Student: What is the target?

Tutor: It is a HicA family toxin from an addiction module in a Nitrososphaeria archaeon, possibly just one domain of the protein.

Student: And the site? Here are the sequences, with a 91-residue minibinder as the starting design.

Target: MSRLPNLSARDVAKRLHKLCFKKERQKGSRLTLGRSTGEKVTLPVHCDRELSRGVMKQVINLLEDRFNYTRPEAIEFLRTGRPLKIDCPLTY

Starting binder: QYELSEKDREEVLNAAKVIAVAFLNGNYELKGLDKPIEEGVSVEADIDAETPDIAFIEASASKDGEKVFLLIQAKKEDGKWKFQVNYVERQ

Structure prediction before any mutation:
């Protein structure tokens, strides 16, 4: 089983931006990123601290379930920031 | 063609820098962007990922201890680049 990368909420926001996620709201220490097709993730934001393993697994599950990544592909994407493809729905 | 042309790359990066400075200054409506970047401002922009007609840009601007970090999406439509700021962090 591949090791989970050590990423902050900003790091995850940078990676998911390339899958066309954008900031939808921030309430206190909770950042919500969303995509026009309805996918959402909420991340704790604590001064560039690394996200918990549980939060990282939620992101991996999202990639597997909604973007058809395999688990190794999702982990590699989070590690490198390189998406399998760039396919952005229009945002109007 | 699988990546931005050099002309498009330069255009996108220059625009992203202008947008970052505008956000630093509270100009979220992006009006009056033909002005030179003011003295004392540090600005950077880098393309994180691209296709011939899409760019994902990381940009930052700072002045006097204030800093903004932006994630910007650029898309070329009908021969013109359009920009959308998808994430802003003030520090």
């Amino acid at each position: 089983m591949s090791r989970l990368p050590n990423l902050s909420a900003r790091d995850v926001a940078k990676r998911l931006h390339k899958l066309c996620f954008k900031k939808e709201r921030q309430k206190g220490s909770r950042l919500t990123l969303g995509r026009s097709t309805g996918e959402k993730v909420t991340l704790p934001v604590h001064c560039d601290r690394e996200l918990s393993r549980g939060v990282m697994k939620q992101v991996i599950n999202l990639l597997e379930d909604r973007f058809n990544y395999t688990r190794p592909e999702a982990i590699e994407f989070l590690r490198t920031g390189r998406p399998l493809k760039i396919d952005c729905p229009l945002t109007y | 063609q699988y990546e931005l042309s050099e002309k498009d790359r330069e255009e996108v990066l220059n625009a992203a820098k202008v947008i970052a400075v505008a956000f630093l200054n509270g100009n979220y409506e992006l009006k009056g962007l033909d002005k030179p970047i003011e003295e004392g401002v540090s600005v950077e922009a880098d393309i994180d990922a691209e296709t011939p007609d899409i760019a994902f840009i990381e940009a930052s601007a700072s002045k006097d201890g204030e800093k903004v970090f932006l994630l910007i999406q650029a898309k070329k439509e009908d021969g013109k680049w359009k920009f959308q700021v998808n994430y802003v962090e003030r520090q």

Tutor: The site spans the target's helical residues Arg10, Ala13, Lys14, His17 and Lys18, strand residues Lys22, Lys23, Leu31 and Leu33, and loop residues Cys20, Phe21, Asp48, Ile86, Cys88 and Pro89. The binder faces it with four strands. Every structure and binding outcome here is predicted rather than measured. Each trial makes swaps in the binder and is compared with the reference, the best design so far.

Student: What happens in the first trial, Phe69Tyr with Asn86Ile?

Tutor: Predicted binding is much weaker, with no reliable pose. In the starting binder, Phe69 on strand 3 rests against target Arg10 and Lys14. Asn86 on strand 4 hydrogen-bonds to target His17, packs against it and Lys22, and pairs backbone to backbone with Lys23. Isoleucine cannot make a side-chain hydrogen bond, which may matter, but this trial cannot separate the swaps.

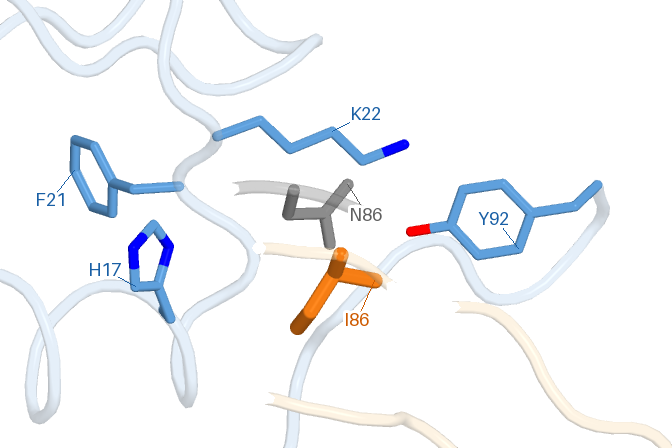
Asn86Ile near target His17, Phe21 and Lys22, with the old side chain gray, the new one orange and target residues blue. Dashes in these pictures mark polar contacts in a single prediction; the description keeps to bonds found in a majority of the models.

Student: What about Ile72Thr with Gln84Tyr?

Tutor: This pair is computed to be favorable, and both swaps enter the reference. Position 72 on strand 3 only grazes target His17, before and after. On strand 4, Gln84 hydrogen-bonds to target Thr91, whereas Tyr84 finds no lasting partner. That bond seems dispensable, but the contacts do not explain the gain.

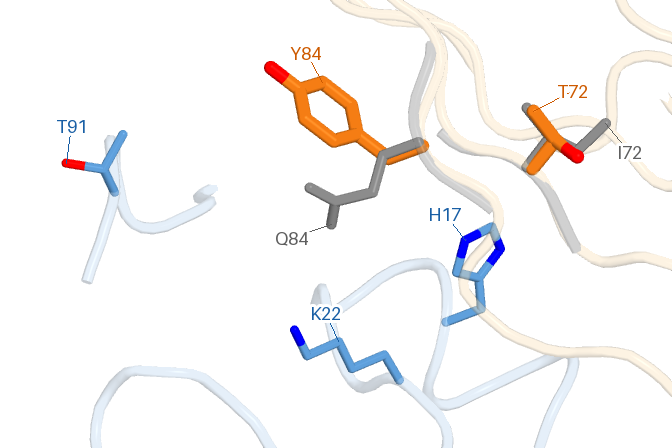
Gln84Tyr and Ile72Thr with target His17, Lys22 and Thr91.

Student: And Asn86Val with Gln91Arg?

Tutor: They are computed to be strongly unfavorable, leaving the binder's placement uncertain. Valine lacks the amide that Asn86 offers target His17. Gln91 on strand 4 only brushes target Arg10, but arginine there could add charge repulsion.

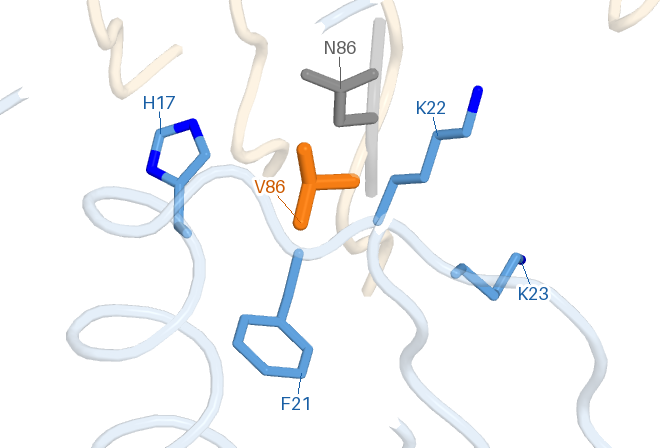
Asn86Val beside target His17, Phe21, Lys22 and Lys23.

Student: How do Glu50Trp and Phe69Pro fare?

Tutor: Predicted binding is far weaker, and no dependable complex emerges. Glu50 on strand 1 has only slight contact with target Ile86. Proline removes the ring lying against target Arg10 and Lys14, and its missing backbone NH could disrupt the binder's sheet.

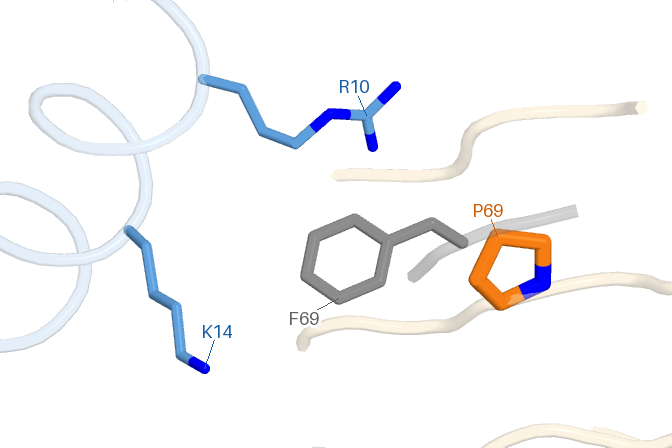
Phe69Pro with target Arg10 and Lys14.

Student: What do Leu71Tyr and Tyr87Gln do?

Tutor: Together they are computed to be very unfavorable, with no settled pose. Leu71 on strand 3 sits against target Ala13, Lys14 and His17, where tyrosine may be too bulky. Tyr87 on strand 4 covers target Ala13, Lys23 and Leu31, a largely nonpolar surface that glutamine probably suits less well.

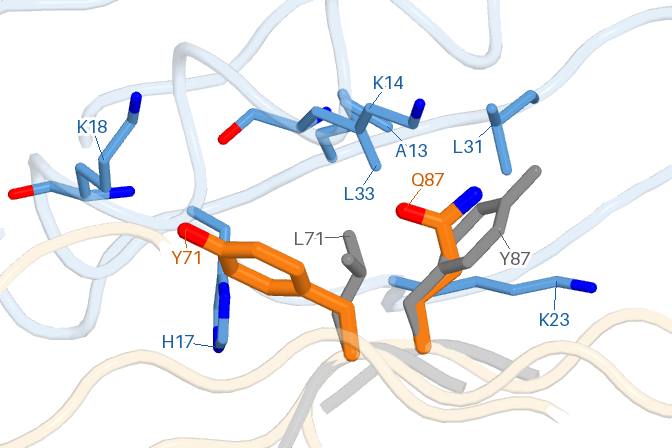
Tyr87Gln and Leu71Tyr overlaid on the reference pose, near target Ala13, Lys14, His17, Lys23 and Leu31.

Student: Suppose Tyr87Gln comes with Asp48Gln instead?

Tutor: Predicted binding is again much weaker, and the docking is unresolved. Binder Asp48 on strand 1 forms a salt bridge with target Lys18, which neutral glutamine cannot keep. Tyr87Gln is common to both trials, making it a suspect, though it is never tested alone.

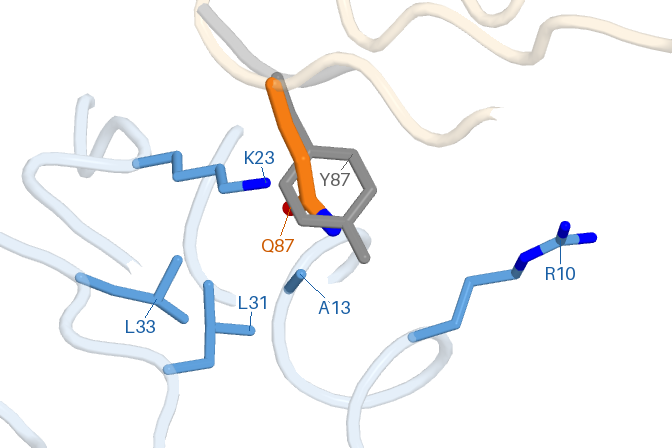
Tyr87Gln overlaid on the reference pose, near target Ala13, Lys23, Leu31 and Leu33.

Student: What comes of Phe56Gly with Asn86Lys?

Tutor: The combination is computed to be highly unfavorable, without a trustworthy pose. Phe56 on strand 2 nestles among target His17, Lys18, Cys20, Ile86 and Cys88, and glycine leaves no side chain to fill that space. Lysine at binder position 86 would also bring positive charge near target Lys22.

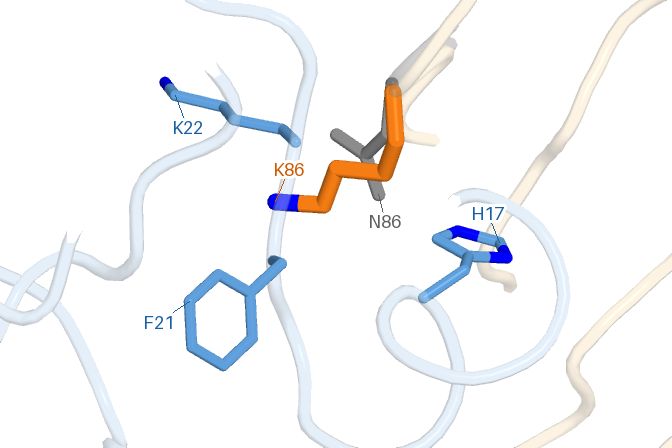
Asn86Lys overlaid on the reference pose, near target His17, Phe21 and Lys22.

Student: And two tyrosines, Phe56Tyr and Glu58Tyr?

Tutor: Predicted binding is far weaker, with no clear placement. Tyr56 keeps the ring but adds a hydroxyl that its partly nonpolar surroundings may not accommodate. Its neighbor on strand 2, Glu58, forms a salt bridge with target Lys14, and tyrosine lacks the charge for that.

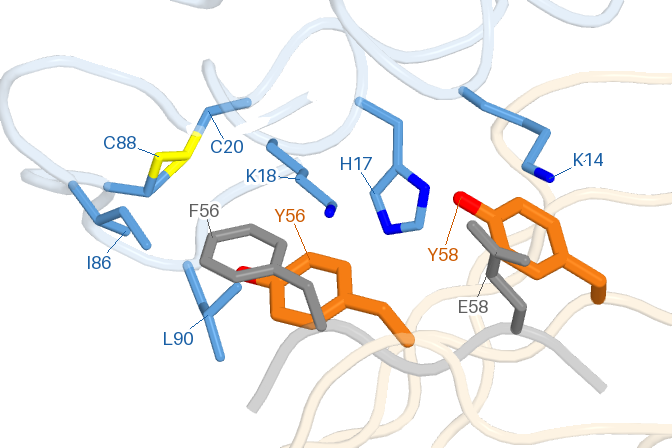
Phe56Tyr and Glu58Tyr with target Lys14, His17, Lys18, Cys20, Ile86 and Cys88.

Student: What about Phe69Val with Glu89Met?

Tutor: These swaps are computed to be strongly unfavorable. The short Val69 has no steady contact where phenylalanine reached target Arg10 and Lys14. On strand 4, Met89 packs against Arg10 but gives up Glu89's salt bridge to it. Binder Leu71 also loses target Ala13, and binder Val88 loses a backbone hydrogen bond to target Lys23, suggesting a wider loosening.

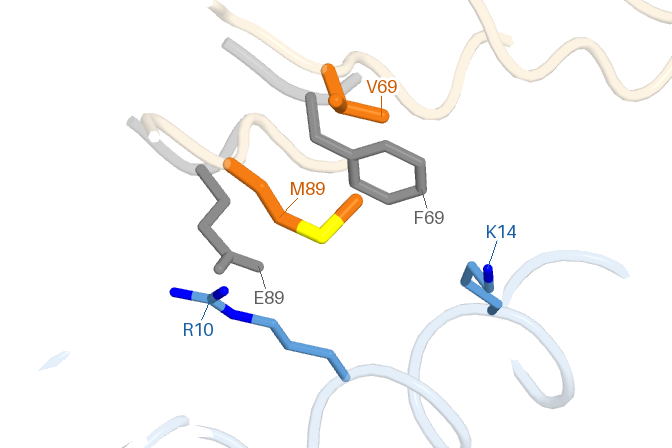
Glu89Met and Phe69Val with target Arg10 and Lys14.

Student: How does Glu50Met with Phe69Gln turn out?

Tutor: Much weaker binding is predicted, and the model cannot place the binder with confidence. Position 50 is marginal to the interface, so I suspect the loss of Phe69's flat ring against the long side chains of target Arg10 and Lys14.

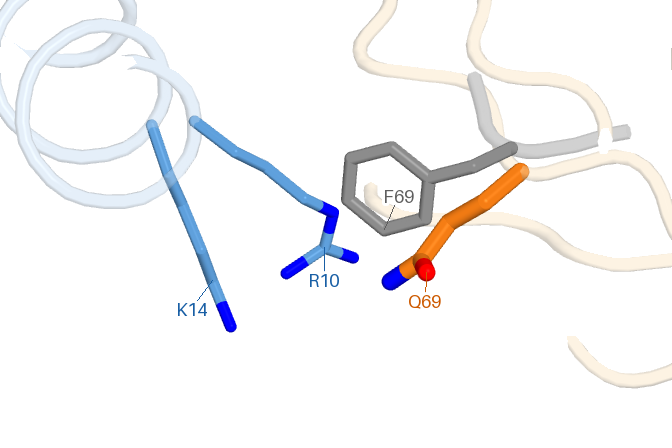
Phe69Gln beside target Arg10 and Lys14.

Student: And Glu50Gln with Phe69Tyr?

Tutor: Predicted binding is stronger, so both swaps join the reference. Gln50 skims target Ile86 just as glutamate does. Tyr69 keeps the packing on target Arg10 but not Lys14, which now touches binder Asp48. Neither swap can take sole credit. Since tyrosine is tolerated here, Asn86Ile looks the likelier problem in the first trial.

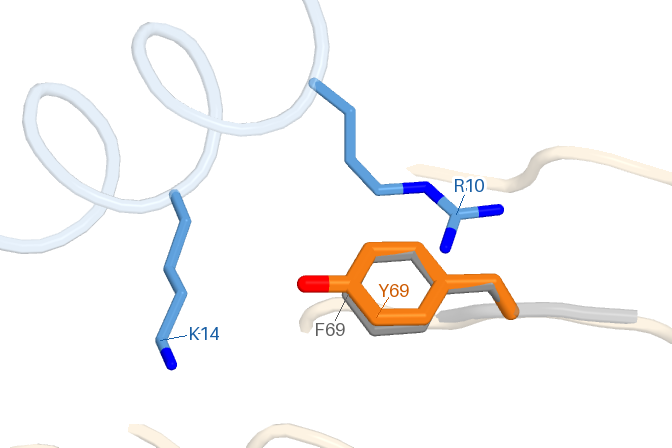
Phe69Tyr beside target Arg10 and Lys14.

Student: What happens with Asn86Asp and Tyr87Ile?

Tutor: The pair is computed to be very unfavorable. Asp86 still packs against target His17 and Lys22 and bonds to the Lys23 backbone, but the His17 hydrogen bond is gone. Ile87 keeps only target Ala13, losing Lys23 and Leu31. Binder Leu71 also slips off Ala13, and binder Val88 loses its bond to Lys23. Similar shape at 86 and hydrophobicity at 87 appear insufficient together.

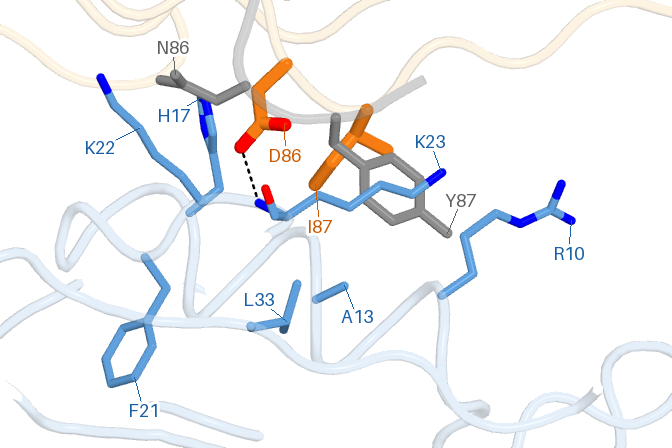
Asn86Asp and Tyr87Ile with target Ala13, His17, Lys22 and Lys23.

Student: And Leu71Ala with Tyr87Phe?

Tutor: Predicted binding is much weaker, with no convincing pose. Alanine probably leaves a gap where Leu71 meets target Ala13, Lys14 and His17. Phe87 retains the ring that faces target Lys23 and Leu31, but whether its missing hydroxyl matters cannot be told from this pair.

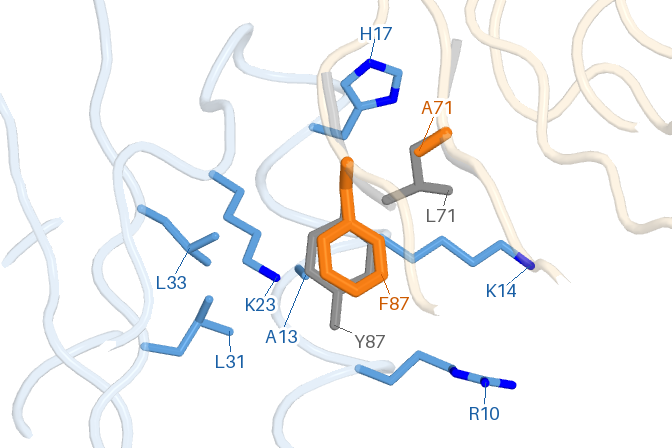
Tyr87Phe and Leu71Ala overlaid on the reference pose, near target Ala13, Lys14, His17, Lys23 and Leu31.

Student: What do Lys75Asp and Glu89Asp do?

Tutor: They are computed to be unfavorable. On strand 3, Asp75 loses Lys75's faint contact with target Pro89. Binder Asp89 keeps the salt bridge to target Arg10, yet Phe56 loses target Cys20 and Leu71 loses target Ala13. Perhaps the shorter acid shifts the binder as it reaches Arg10, though Asp75 could also be responsible.

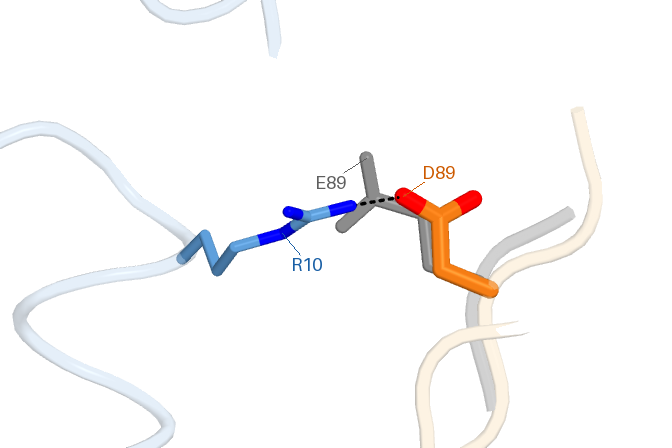
Glu89Asp with target Arg10.

Student: What about Tyr69Leu and Asn86Leu?

Tutor: With these, predicted binding is far weaker and the pose is uncertain. Leucine takes away the aromatic face against target Arg10 at position 69, and the hydrogen bond to target His17 at position 86. Nonpolar bulk may substitute poorly for both.

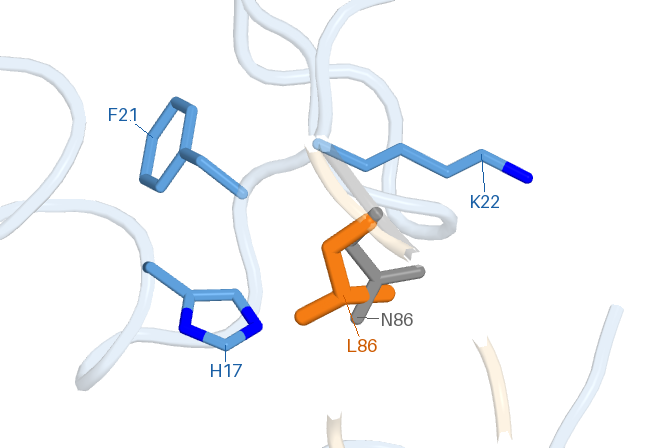
Asn86Leu overlaid on the reference pose, near target His17, Phe21 and Lys22.

Student: How does Glu58His with Asn86Asp fare?

Tutor: It is computed to be highly unfavorable, yielding no reliable complex. Mostly neutral histidine is a poor stand-in for Glu58's charge at target Lys14. Aspartate lacks Asn86's side-chain hydrogen-bond donor, which target His17 may need.

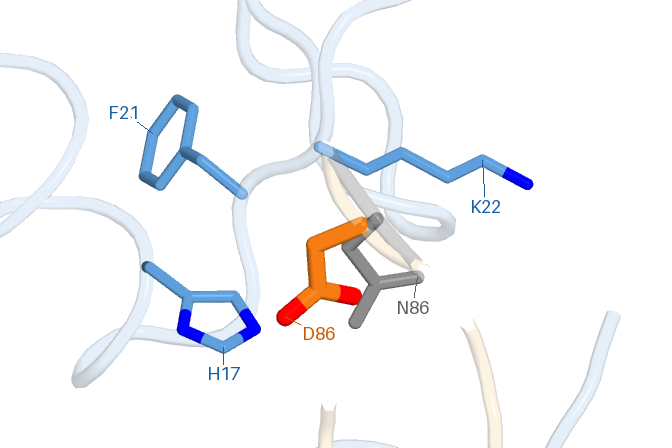
Asn86Asp overlaid on the reference pose, near target His17, Phe21 and Lys22.

Student: And Phe56Tyr with Glu89Arg?

Tutor: Far weaker binding is predicted, without a settled placement. Arg89 would replace the salt bridge to target Arg10 with repulsion, likely outweighing any relief from moving an acid away from target Asp48. Tyr56 again puts a hydroxyl toward the patch around target Cys20, Ile86 and Cys88.

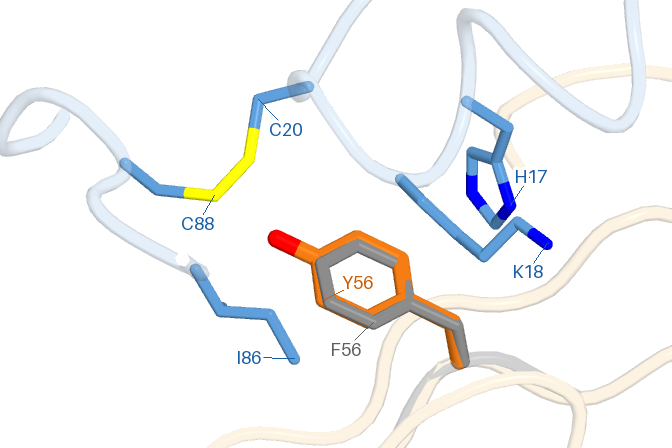
Phe56Tyr overlaid on the reference pose, near target His17, Lys18, Cys20, Ile86 and Cys88.

Student: What comes of Asp48Val and Phe56Val?

Tutor: Both together are computed to be strongly unfavorable, and the docking is unclear. Binder Asp48 touches target Lys14 and forms a salt bridge with Lys18, which valine cannot do. Val56 is nonpolar but probably too short to span the space from target His17 to Cys88.

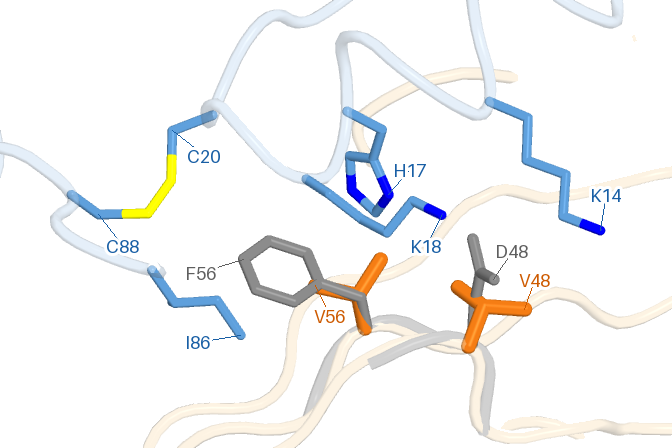
Phe56Val and Asp48Val overlaid on the reference pose, near target Lys14, His17, Lys18, Ile86 and Cys88.

Student: And Phe56Ser with Tyr87Asp?

Tutor: Predicted binding is much weaker, with no dependable pose. Small polar groups replace two rings, one by target Cys20 and Ile86, the other by target Ala13 and Leu31, presumably leaving both patches poorly covered.

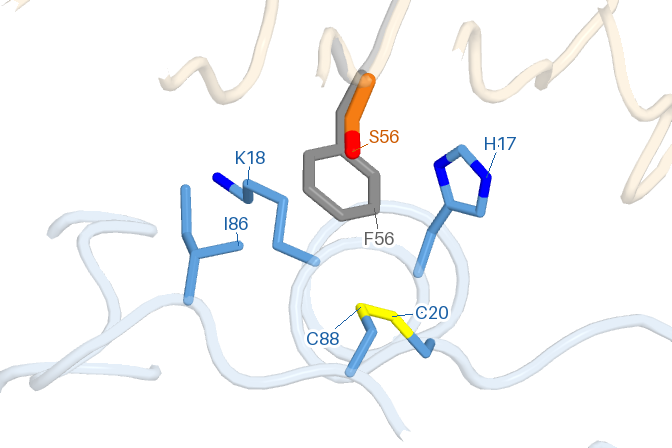
Phe56Ser overlaid on the reference pose, near target His17, Lys18, Cys20, Ile86 and Cys88.

Student: Which design is best overall?

Tutor: It is the one carrying Glu50Gln, Phe69Tyr, Ile72Thr and Gln84Tyr. Its predicted binding is stronger than the starting design's, and its interface is modelled with confidence.

Final binder: QYELSEKDREEVLNAAKVIAVAFLNGNYELKGLDKPIEEGVSVEADIDAQTPDIAFIEASASKDGEKVYLLTQAKKEDGKWKFYVNYVERQ

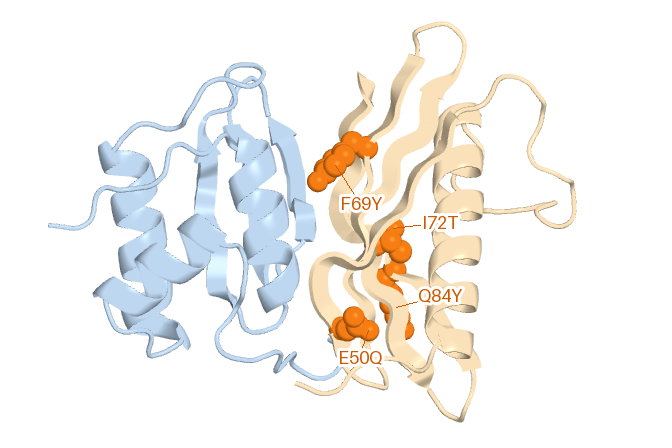
The final complex, with the target pale blue, the binder pale orange and side chains that differ from the start as orange spheres.

Student: So what does this target want from a binder?

Tutor: The predictions favor a sheet that combines close packing with acidic side chains, though paired swaps make each position's role an inference. For packing, they favor Phe56 by target Cys20, Ile86 and Cys88, Leu71 against the target helix, Tyr87 over target Ala13, Lys23 and Leu31, and an aromatic ring at 69 against target Arg10. Binder Asp48, Glu58 and Glu89 answer target Lys18, Lys14 and Arg10, respectively. Binder Asn86 supplies an amide for target His17, and its backbone and Val88's bond to target Lys23.

Binder positions 50, 72 and 84 have little or no contact in the final design and offer some room for change. The predictions argue against shrinking the packing residues, putting tyrosine at 56 or 71, neutralizing or reversing the three acids, and replacing Asn86.